Q: What chemical problem does this site on ferrous iron transport protein A, from Promicromonosporaceae, pose for a binder?

A: It mixes positive charge with greasy surface. Arginines and a lysine lie among valine, isoleucine and proline side chains, spread over strands and loops, so a binder has to accommodate both at close quarters. The structures here are modeled, and every effect on binding is a prediction drawn from them.

Q: The target's sequence is: MNDATPWRDLPVGARVVVRRRLDPAESAQARAEGRGSVWTDVIGIVRSVDDAGLTVHTDAPRDPSPREVHIPSASIETAKRIPRRPTRSRR

The starting minibinder, 94 residues long, is: SKEEEKALKKWLKNNPKANKMFKKLAKLIKKKKYKKLLKVLSKSKFSNRSKVILLLALQYMVADDDEKQYQIDLMFFEFVDEPFTDNVEELINQ

Co-folded model of the target and the binder:
């Protein structure tokens, strides 16, 4: 059935925070560590948007390994655009 | 950009209540008091637009600090509204 979800309208190139639900392994680890975490945040630049979900090139400031992450549509709790980080002029 | 940073500083100078809040937030982020910063900003009577402007000004202040940048990114998540803009001139002039 169709859901109206704002993340489907995100443009490629937008910087976003995607709040996604933990997968089963992550949930099991959180429980083993006594945490009640139900989601986590992915920060990055949108590379693709389709019915399967979002692909994001991560750019979280403290993430040592920027990479392409696919976030399945079913796991997306919410996603919002955020401002780009301040950078020097390019070009 | 330098133009954006200059516009943010001018906005703070022209808005004394916002400037006072900015100085408070600046002290909190320098002391790594991120949860208190978010709480103080959330409870303030500023519009979400003004809260975003304040966070943009903080972002320029701490541009070379990865942890503080990460924390500000998460704070933007709480206040950014539709329709989206991160154009400083649009934010300040509306």
């Amino acid at each position: 059935m169709n859901d109206a979800t704002p993340w489907r309208d995100l443009p490629v190139g937008a910087r976003v925070v995607v709040r996604r639900r933990l997968d089963p392994a992550e949930s099991a680890q959180a429980r083993a560590e006594g945490r009640g975490s139900v989601w986590t945040d992915v920060i990055g630049i949108v590379r693709s948007v389709d019915d399967a979900g979002l692909t994001v090139h991560t750019d979280a400031p403290r993430d040592p390994s920027p990479r392409e992450v696919h976030i399945p549509s079913a796991s997306i709790e919410t996603a919002k655009r955020i401002p780009r980080r301040p950078t020097r002029s390019r070009r | 950009s330098k133009e954006e940073e200059k516009a943010l500083k001018k906005w703070l100078k022209n808005n004394p209540k916002a400037n006072k809040m900015f100085k408070k937030l600046a002290k909190l982020i320098k002391k790594k008091k991120y949860k208190k910063l978010l709480k103080v900003l959330s409870k303030s009577k500023f519009s979400n637009r003004s809260k975003v402007i304040l966070l943009l000004a903080l972002q320029y202040m701490v541009a070379d600090d990865d942890e503080k940048q990460y924390q500000i990114d998460l704070m933007f998540f709480e206040f950014v509204d539709e329709p989206f803009t991160d154009n400083v001139e649009e934010l300040i002039n509306q």

With that as the parent sequence, could Tyr70Met + Phe77Val + Phe84Trp give the binder a tighter hold on the target?

A: No, the predicted hold is looser. In the binder's fifth helix, Tyr70 touches target Ile43, Pro61 and Arg62, hydrogen bonding to the last; methionine reaches only Pro61. Phe77 covers target Val17, Arg19, Thr78 and Lys80, whereas valine keeps just Val17 and a backbone hydrogen bond to Lys80. Trp84 loses target Ile82. Thinner packing is a plausible cause.

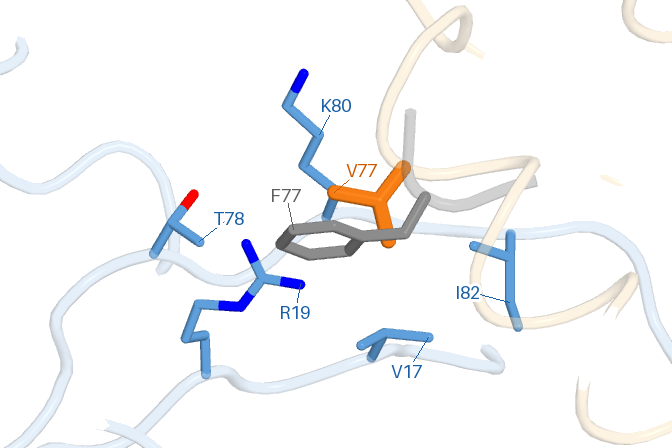
Phe77Val near target Val17, Arg19, Thr78 and Lys80, with the old side chain gray, the new one orange and target residues blue. In every panel, a dashed line is a polar contact in that particular model; the text follows the consensus of the predictions, so the two can differ.

Q: Is the Glu67Val + Leu74Pro variant a stronger binder?

A: No, it is predicted to be much weaker, and its placement is uncertain. The parent's Glu67 forms a salt bridge with target Arg62, and Leu74 rests against target Asp41. Proline lacks a backbone amide hydrogen and may disrupt this contact helix.

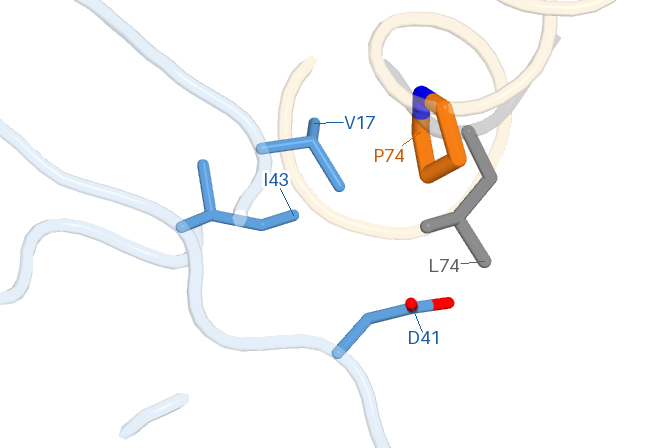
Leu74Pro, overlaid on the parent's pose, near target Val17, Asp41 and Ile43.

Q: Would Asp73Asn + Phe76Ile be a step backward for this binder?

A: Yes, predicted binding worsens sharply. Asp73, midway along that helix, pairs with target Arg15 and touches Ile82. Asparagine is similar in shape but neutral, and only grazes them. Ile76 keeps target Pro83 but loses Ile82, so both charge and packing may contribute.

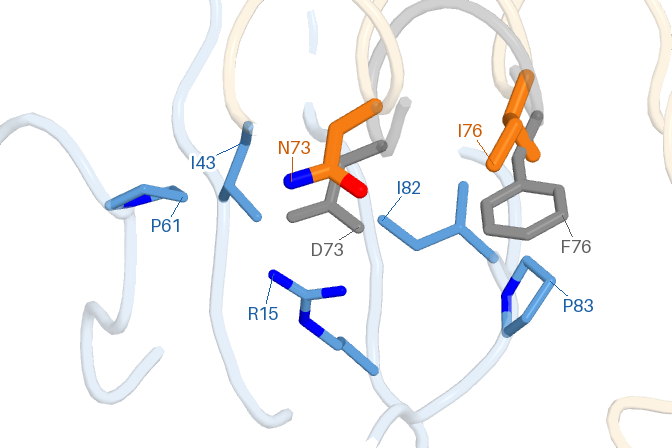
Asp73Asn + Phe76Ile near target Arg15, Ile82 and Pro83.

Q: Tell me whether Asp73Gln + Phe79Ile leaves binding better or worse than in the parent sequence.

A: Far worse, by prediction. Gln73 hydrogen bonds to target Arg15, but the salt bridge is gone, and binder Leu74 loses target Asp41. Phe79 only brushes target Lys80 to begin with, which suggests the missing charge matters more.

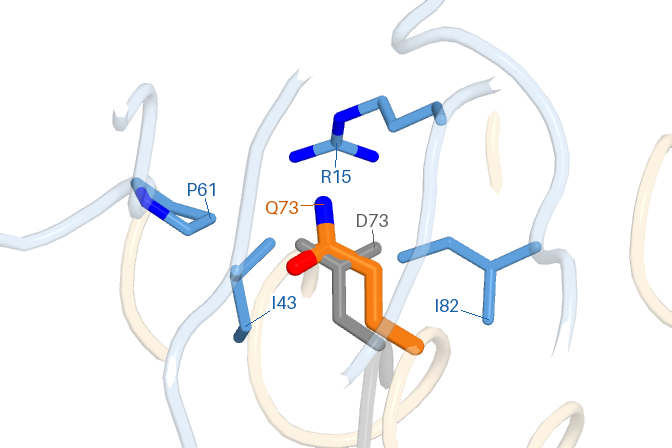
Asp73Gln near target Arg15, Ile43, Pro61 and Ile82.

Q: Does Tyr70Arg + Asp73Ile + Phe76Lys weaken or strengthen the association?

A: It is expected to weaken it greatly, and no reliable bound arrangement emerges. The mutations remove the acid facing target Arg15 and replace two interface rings with positive side chains. Repulsion from the target's arginines is a reasonable inference.

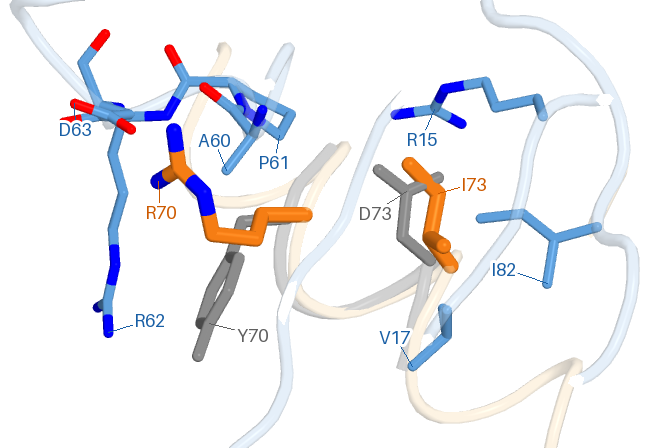
Asp73Ile + Tyr70Arg, overlaid on the parent's pose, near target Arg15, Pro61, Arg62 and Ile82.

Q: Claim: Phe77Leu + Phe79Glu + Phe84Val and the parent sequence bind about equally. True or false?

A: True, about equally in the predictions, so the parent stays. Leu77 loses target Thr78 but retains Val17, Arg19 and Lys80, suggesting that a sizable aliphatic group can replace the ring. Glu79 makes no lasting contact. Val84 keeps only target Pro83, though a new salt bridge from binder Asp86 to target Arg81 may compensate.

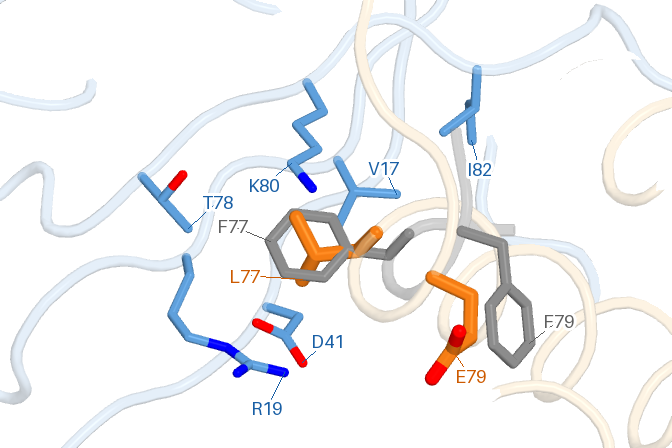
Phe77Leu + Phe79Glu near target Val17, Arg19, Thr78 and Lys80.

Q: Could Gln69Met + Phe76Val + Asp86Trp tighten the hold?

A: No, the modeled hold loosens. Met69 leaves target Pro61 for Arg85 and Pro86. Val76 loses target Pro83, and Trp86 gives up aspartate's hydrogen bond to the backbone of target Arg84. Binder Phe84 also slips off target Ile82 and Pro83, so this loop may be less well covered.

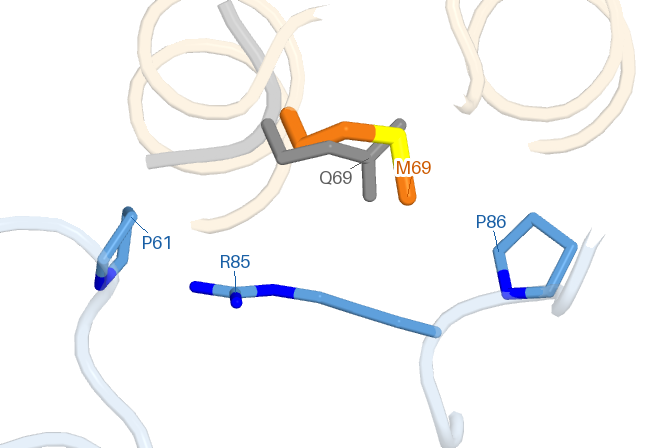
Gln69Met near target Pro61, Arg85 and Pro86.

Q: Is Asp66Leu + Asp73Val a stronger binder?

A: No, it is computed to be weaker. Leu66 still touches target Pro61, and Val73 sits against target Ile43 and Ile82, but the aspartates' salt bridges to target Arg85 and Arg15 disappear. Greasy contact apparently does not repay the lost charge pairing.

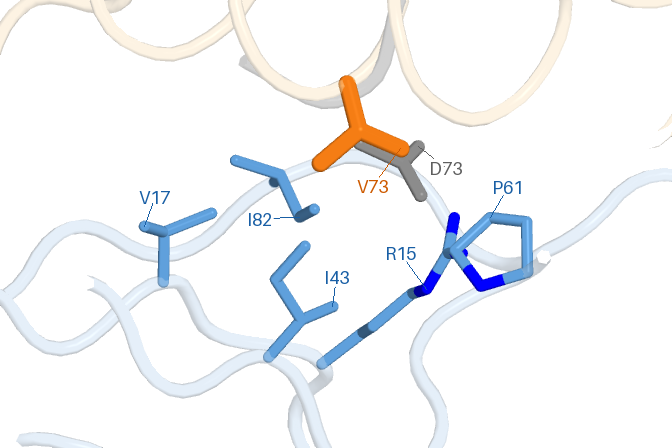
Asp73Val near target Arg15, Ile43 and Ile82.

Q: Would Phe77Leu + Glu78Arg be a step backward?

A: No, the prediction is more like standing still, and neither mutation is kept. Leu77 holds target Val17 and the backbone bond to Lys80, again seeming an adequate substitute. Glu78 only skims target Arg19 and Lys80, and its replacement finds no steady partner.

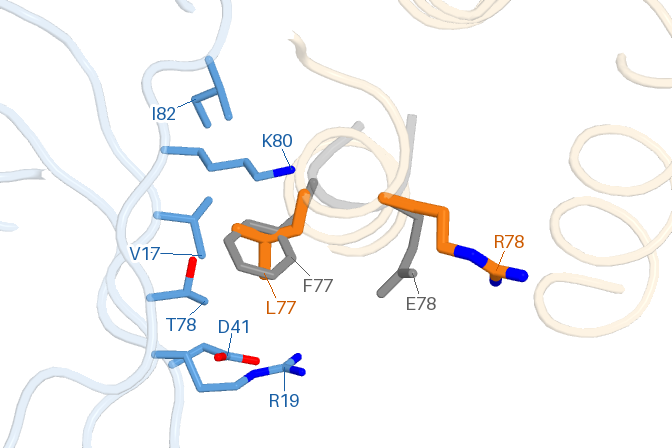
Phe77Leu + Glu78Arg near target Val17, Arg19 and Lys80.

Q: Does Gln69Arg + Glu78Asp leave binding better or worse?

A: Far worse in the model, with no dependable docking position. The parent's Gln69 lies against target Pro61, near Arg85, so arginine there may be repelled. Asp78 only shortens a marginal side chain, but its share of the loss is unresolved.

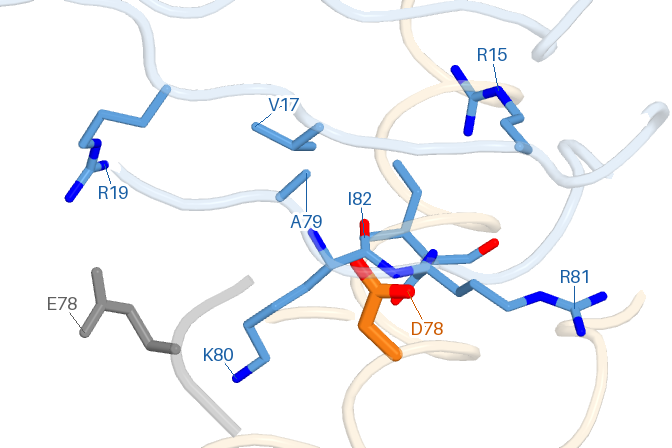
Glu78Asp, overlaid on the parent's pose, near target Val17, Arg19 and Lys80.

Q: Does Lys10Arg + Tyr70Glu + Thr85Met weaken or strengthen the association?

A: It strengthens the predicted association, and all three mutations enter the parent sequence. Glu70 gives up tyrosine's contact with target Ile43, keeps Pro61 and Arg62, and hydrogen bonds to the Arg62 backbone. An acid plausibly suits that positive loop. Binder Asp86 trades its target Pro83 and Arg84 contacts for a salt bridge with Arg81. Arg10 and Met85 make no steady contact here, though indirect effects remain possible.

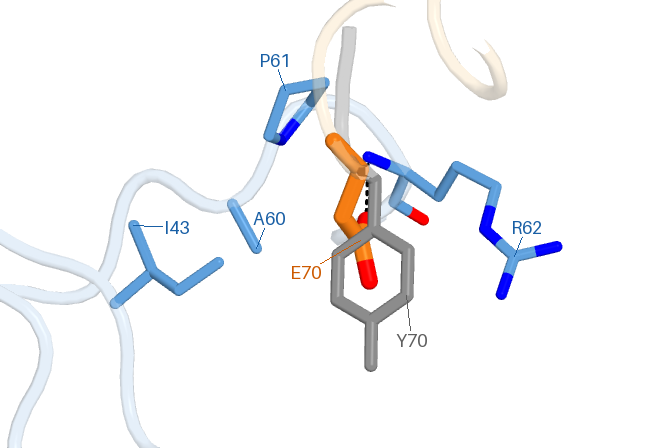
Tyr70Glu near target Ile43, Pro61 and Arg62.

Q: Claim: Gln59Lys + Phe77Asp binds about as well as this new parent. True or false?

A: False; the variant is predicted to bind worse. Lys59, in the fourth helix, still touches target Pro86 but brings positive charge close to target Arg15. Asp77 retains only the backbone bond to target Lys80. Despite the basic neighbors, position 77 seems to need nonpolar bulk.

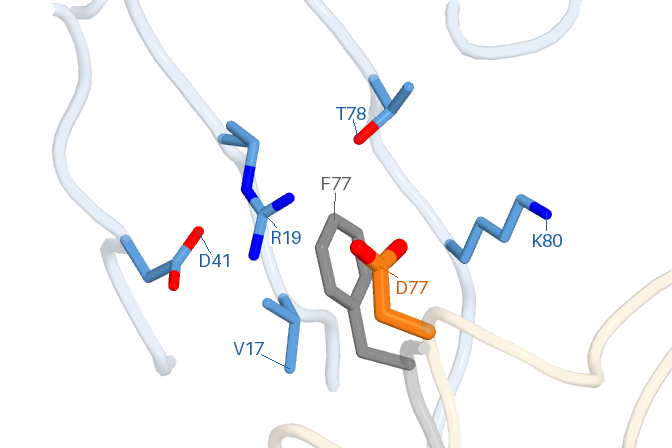
Phe77Asp near target Val17, Arg19, Thr78 and Lys80.

Q: Could Asp66Asn + Glu70Ala + Phe77Gly give a tighter hold?

A: No, a much looser one is expected. Asn66 loses the salt bridge to target Arg85, and both it and Ala70 lose target Arg62. Gly77 keeps the backbone bond to target Lys80 but has no side chain to cover the strands. Any of these losses could contribute.

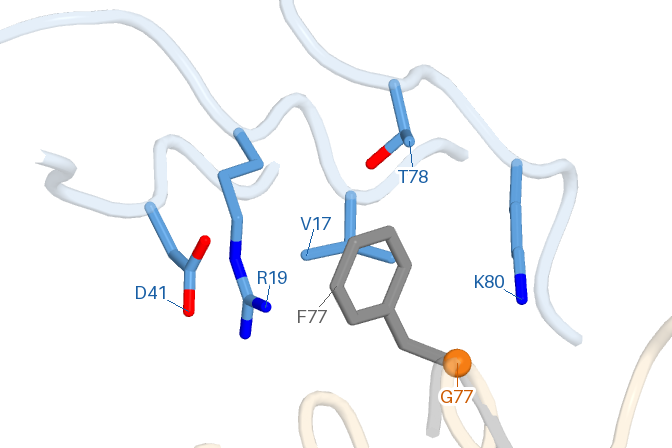
Phe77Gly near target Val17, Arg19, Thr78 and Lys80.

Q: Is Asp73Pro + Glu78Gln a stronger binder?

A: No, it is modeled as far weaker. Pro73 touches target Ile43 and Ile82 but cannot pair with Arg15, and may distort the helix. In this parent Glu78 forms a salt bridge with target Arg19, which glutamine forfeits. Binder Glu70 also loses its bond to the target Arg62 backbone.

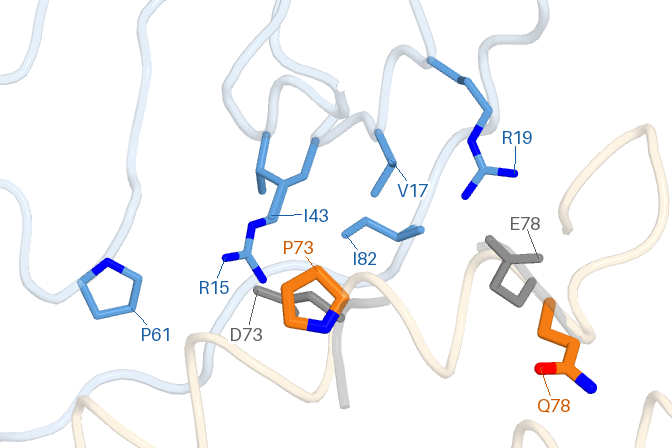
Asp73Pro + Glu78Gln near target Arg15, Arg19, Ile43 and Ile82.

Q: Would Glu4Asp + Gln59Tyr + Asp86Glu be a step backward?

A: No, predicted binding stands about still, and the parent is retained. Tyr59 keeps target Pro86, adds Arg85 and hydrogen bonds to Arg15, while Glu86 loses the salt bridge to target Arg81. Gain and loss may cancel. Position 4 makes no regular contact either way.

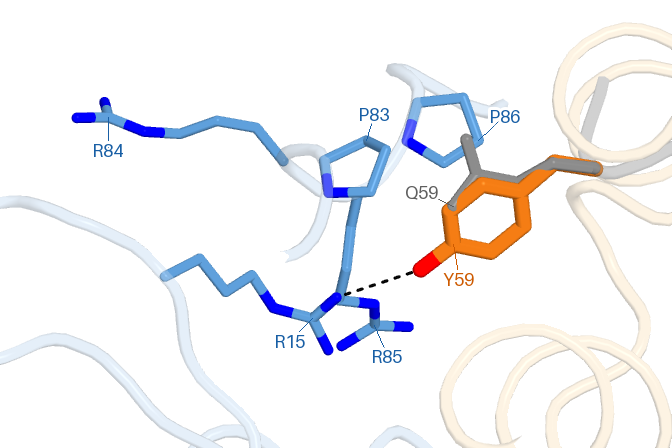
Gln59Tyr near target Arg15, Arg85 and Pro86.

Q: Tell me whether Ala7Asn + Glu67Leu leaves binding better or worse.

A: Better, by prediction, and both mutations are carried forward. In this parent Glu67 touches target Arg62 without a salt bridge, and leucine keeps that contact, perhaps suiting the arginine's hydrocarbon stem. Asn7, in the first helix, has no steady target partner. The contacts alone do not explain the gain.

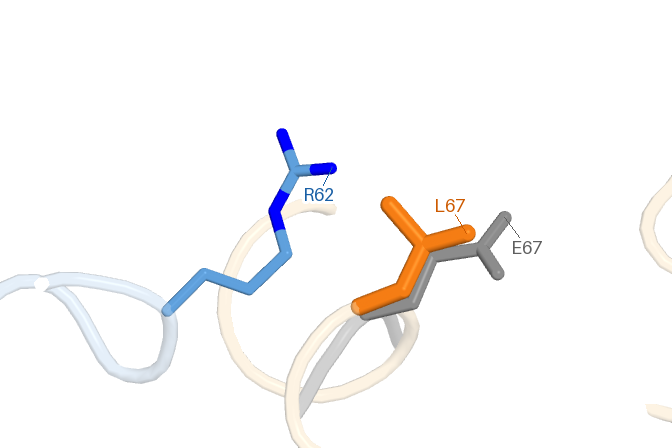
Glu67Leu beside target Arg62.

Q: Does Gln69Glu + Phe76Leu weaken or strengthen the association?

A: The computed association strengthens, and both join the parent sequence. Glu69 stays against target Pro61 and forms a salt bridge with Arg85, which binder Asp66 relinquishes. Leu76 keeps target Pro83 but loses Ile82. Binder Val80 now touches target Lys80, and binder Glu82 pairs with target Arg81. Better charge pairing may be responsible, though neither mutation is tested alone.

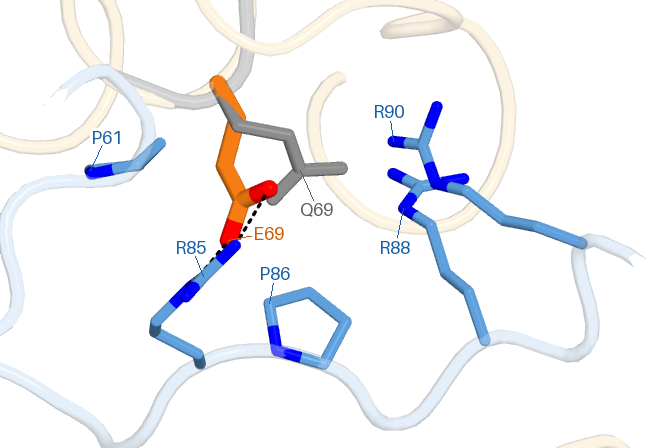
Gln69Glu near target Pro61, Arg85 and Pro86.

Q: Claim: Glu70Asp + Phe79Arg and the parent sequence bind about equally. True or false?

A: False; the variant is predicted to bind far worse, and its position on the target is doubtful. Glu70 now makes both a salt bridge and a backbone hydrogen bond with target Arg62, and aspartate may be too short for them. Arg79 could also be repelled by target Lys80.

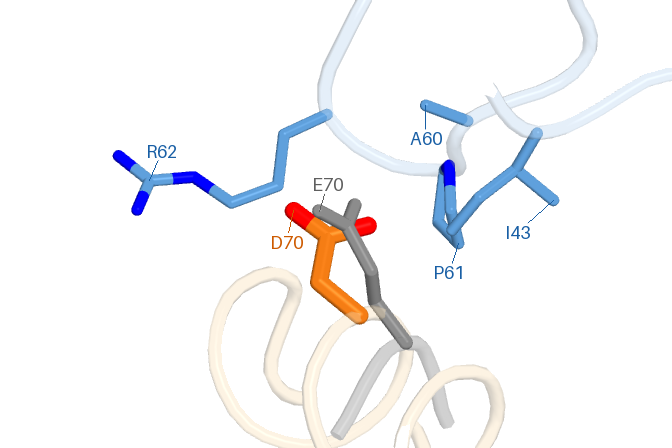
Glu70Asp, overlaid on the parent's pose, near target Ile43, Pro61 and Arg62.

Q: Which design comes out best overall?

A: The one carrying Ala7Asn + Lys10Arg + Glu67Leu + Gln69Glu + Tyr70Glu + Phe76Leu + Thr85Met. Its predicted binding is far better than the starting design's, and its interface is modeled with confidence.

Its sequence is: SKEEEKNLKRWLKNNPKANKMFKKLAKLIKKKKYKKLLKVLSKSKFSNRSKVILLLALQYMVADDDLKEEQIDLMLFEFVDEPFMDNVEELINQ

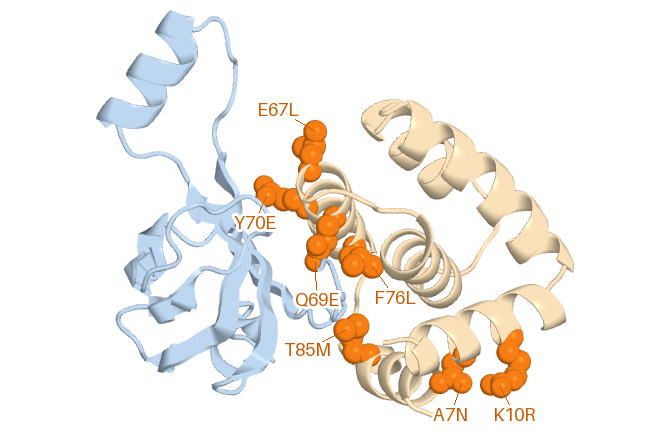
The final complex, with the target pale blue, the binder pale orange and side chains that differ from the start as orange spheres.

Q: So what does this target want from a binder?

A: The predictions favor a helix offering acids to the target's arginines: Asp73 to Arg15, Glu70 to Arg62, Glu69 to Arg85 and Glu78 to Arg19, with the binder's Glu82 and Asp86 meeting target Arg81. Every variant replacing Asp73 fares worse, whereas Glu78 appears more negotiable.

Around those acids, they favor nonpolar bulk: phenylalanine or leucine at binder position 77 over target Val17, Leu74 by target Ile43, Leu67 against target Arg62, and Leu76 and Met85 at target Pro83.

They disfavor positive side chains at binder positions 59, 69, 70 and 76, proline within the contact helix, a shortened side chain at 70, and small or charged residues at 77. Because the mutations always come in groups, each preference remains an inference.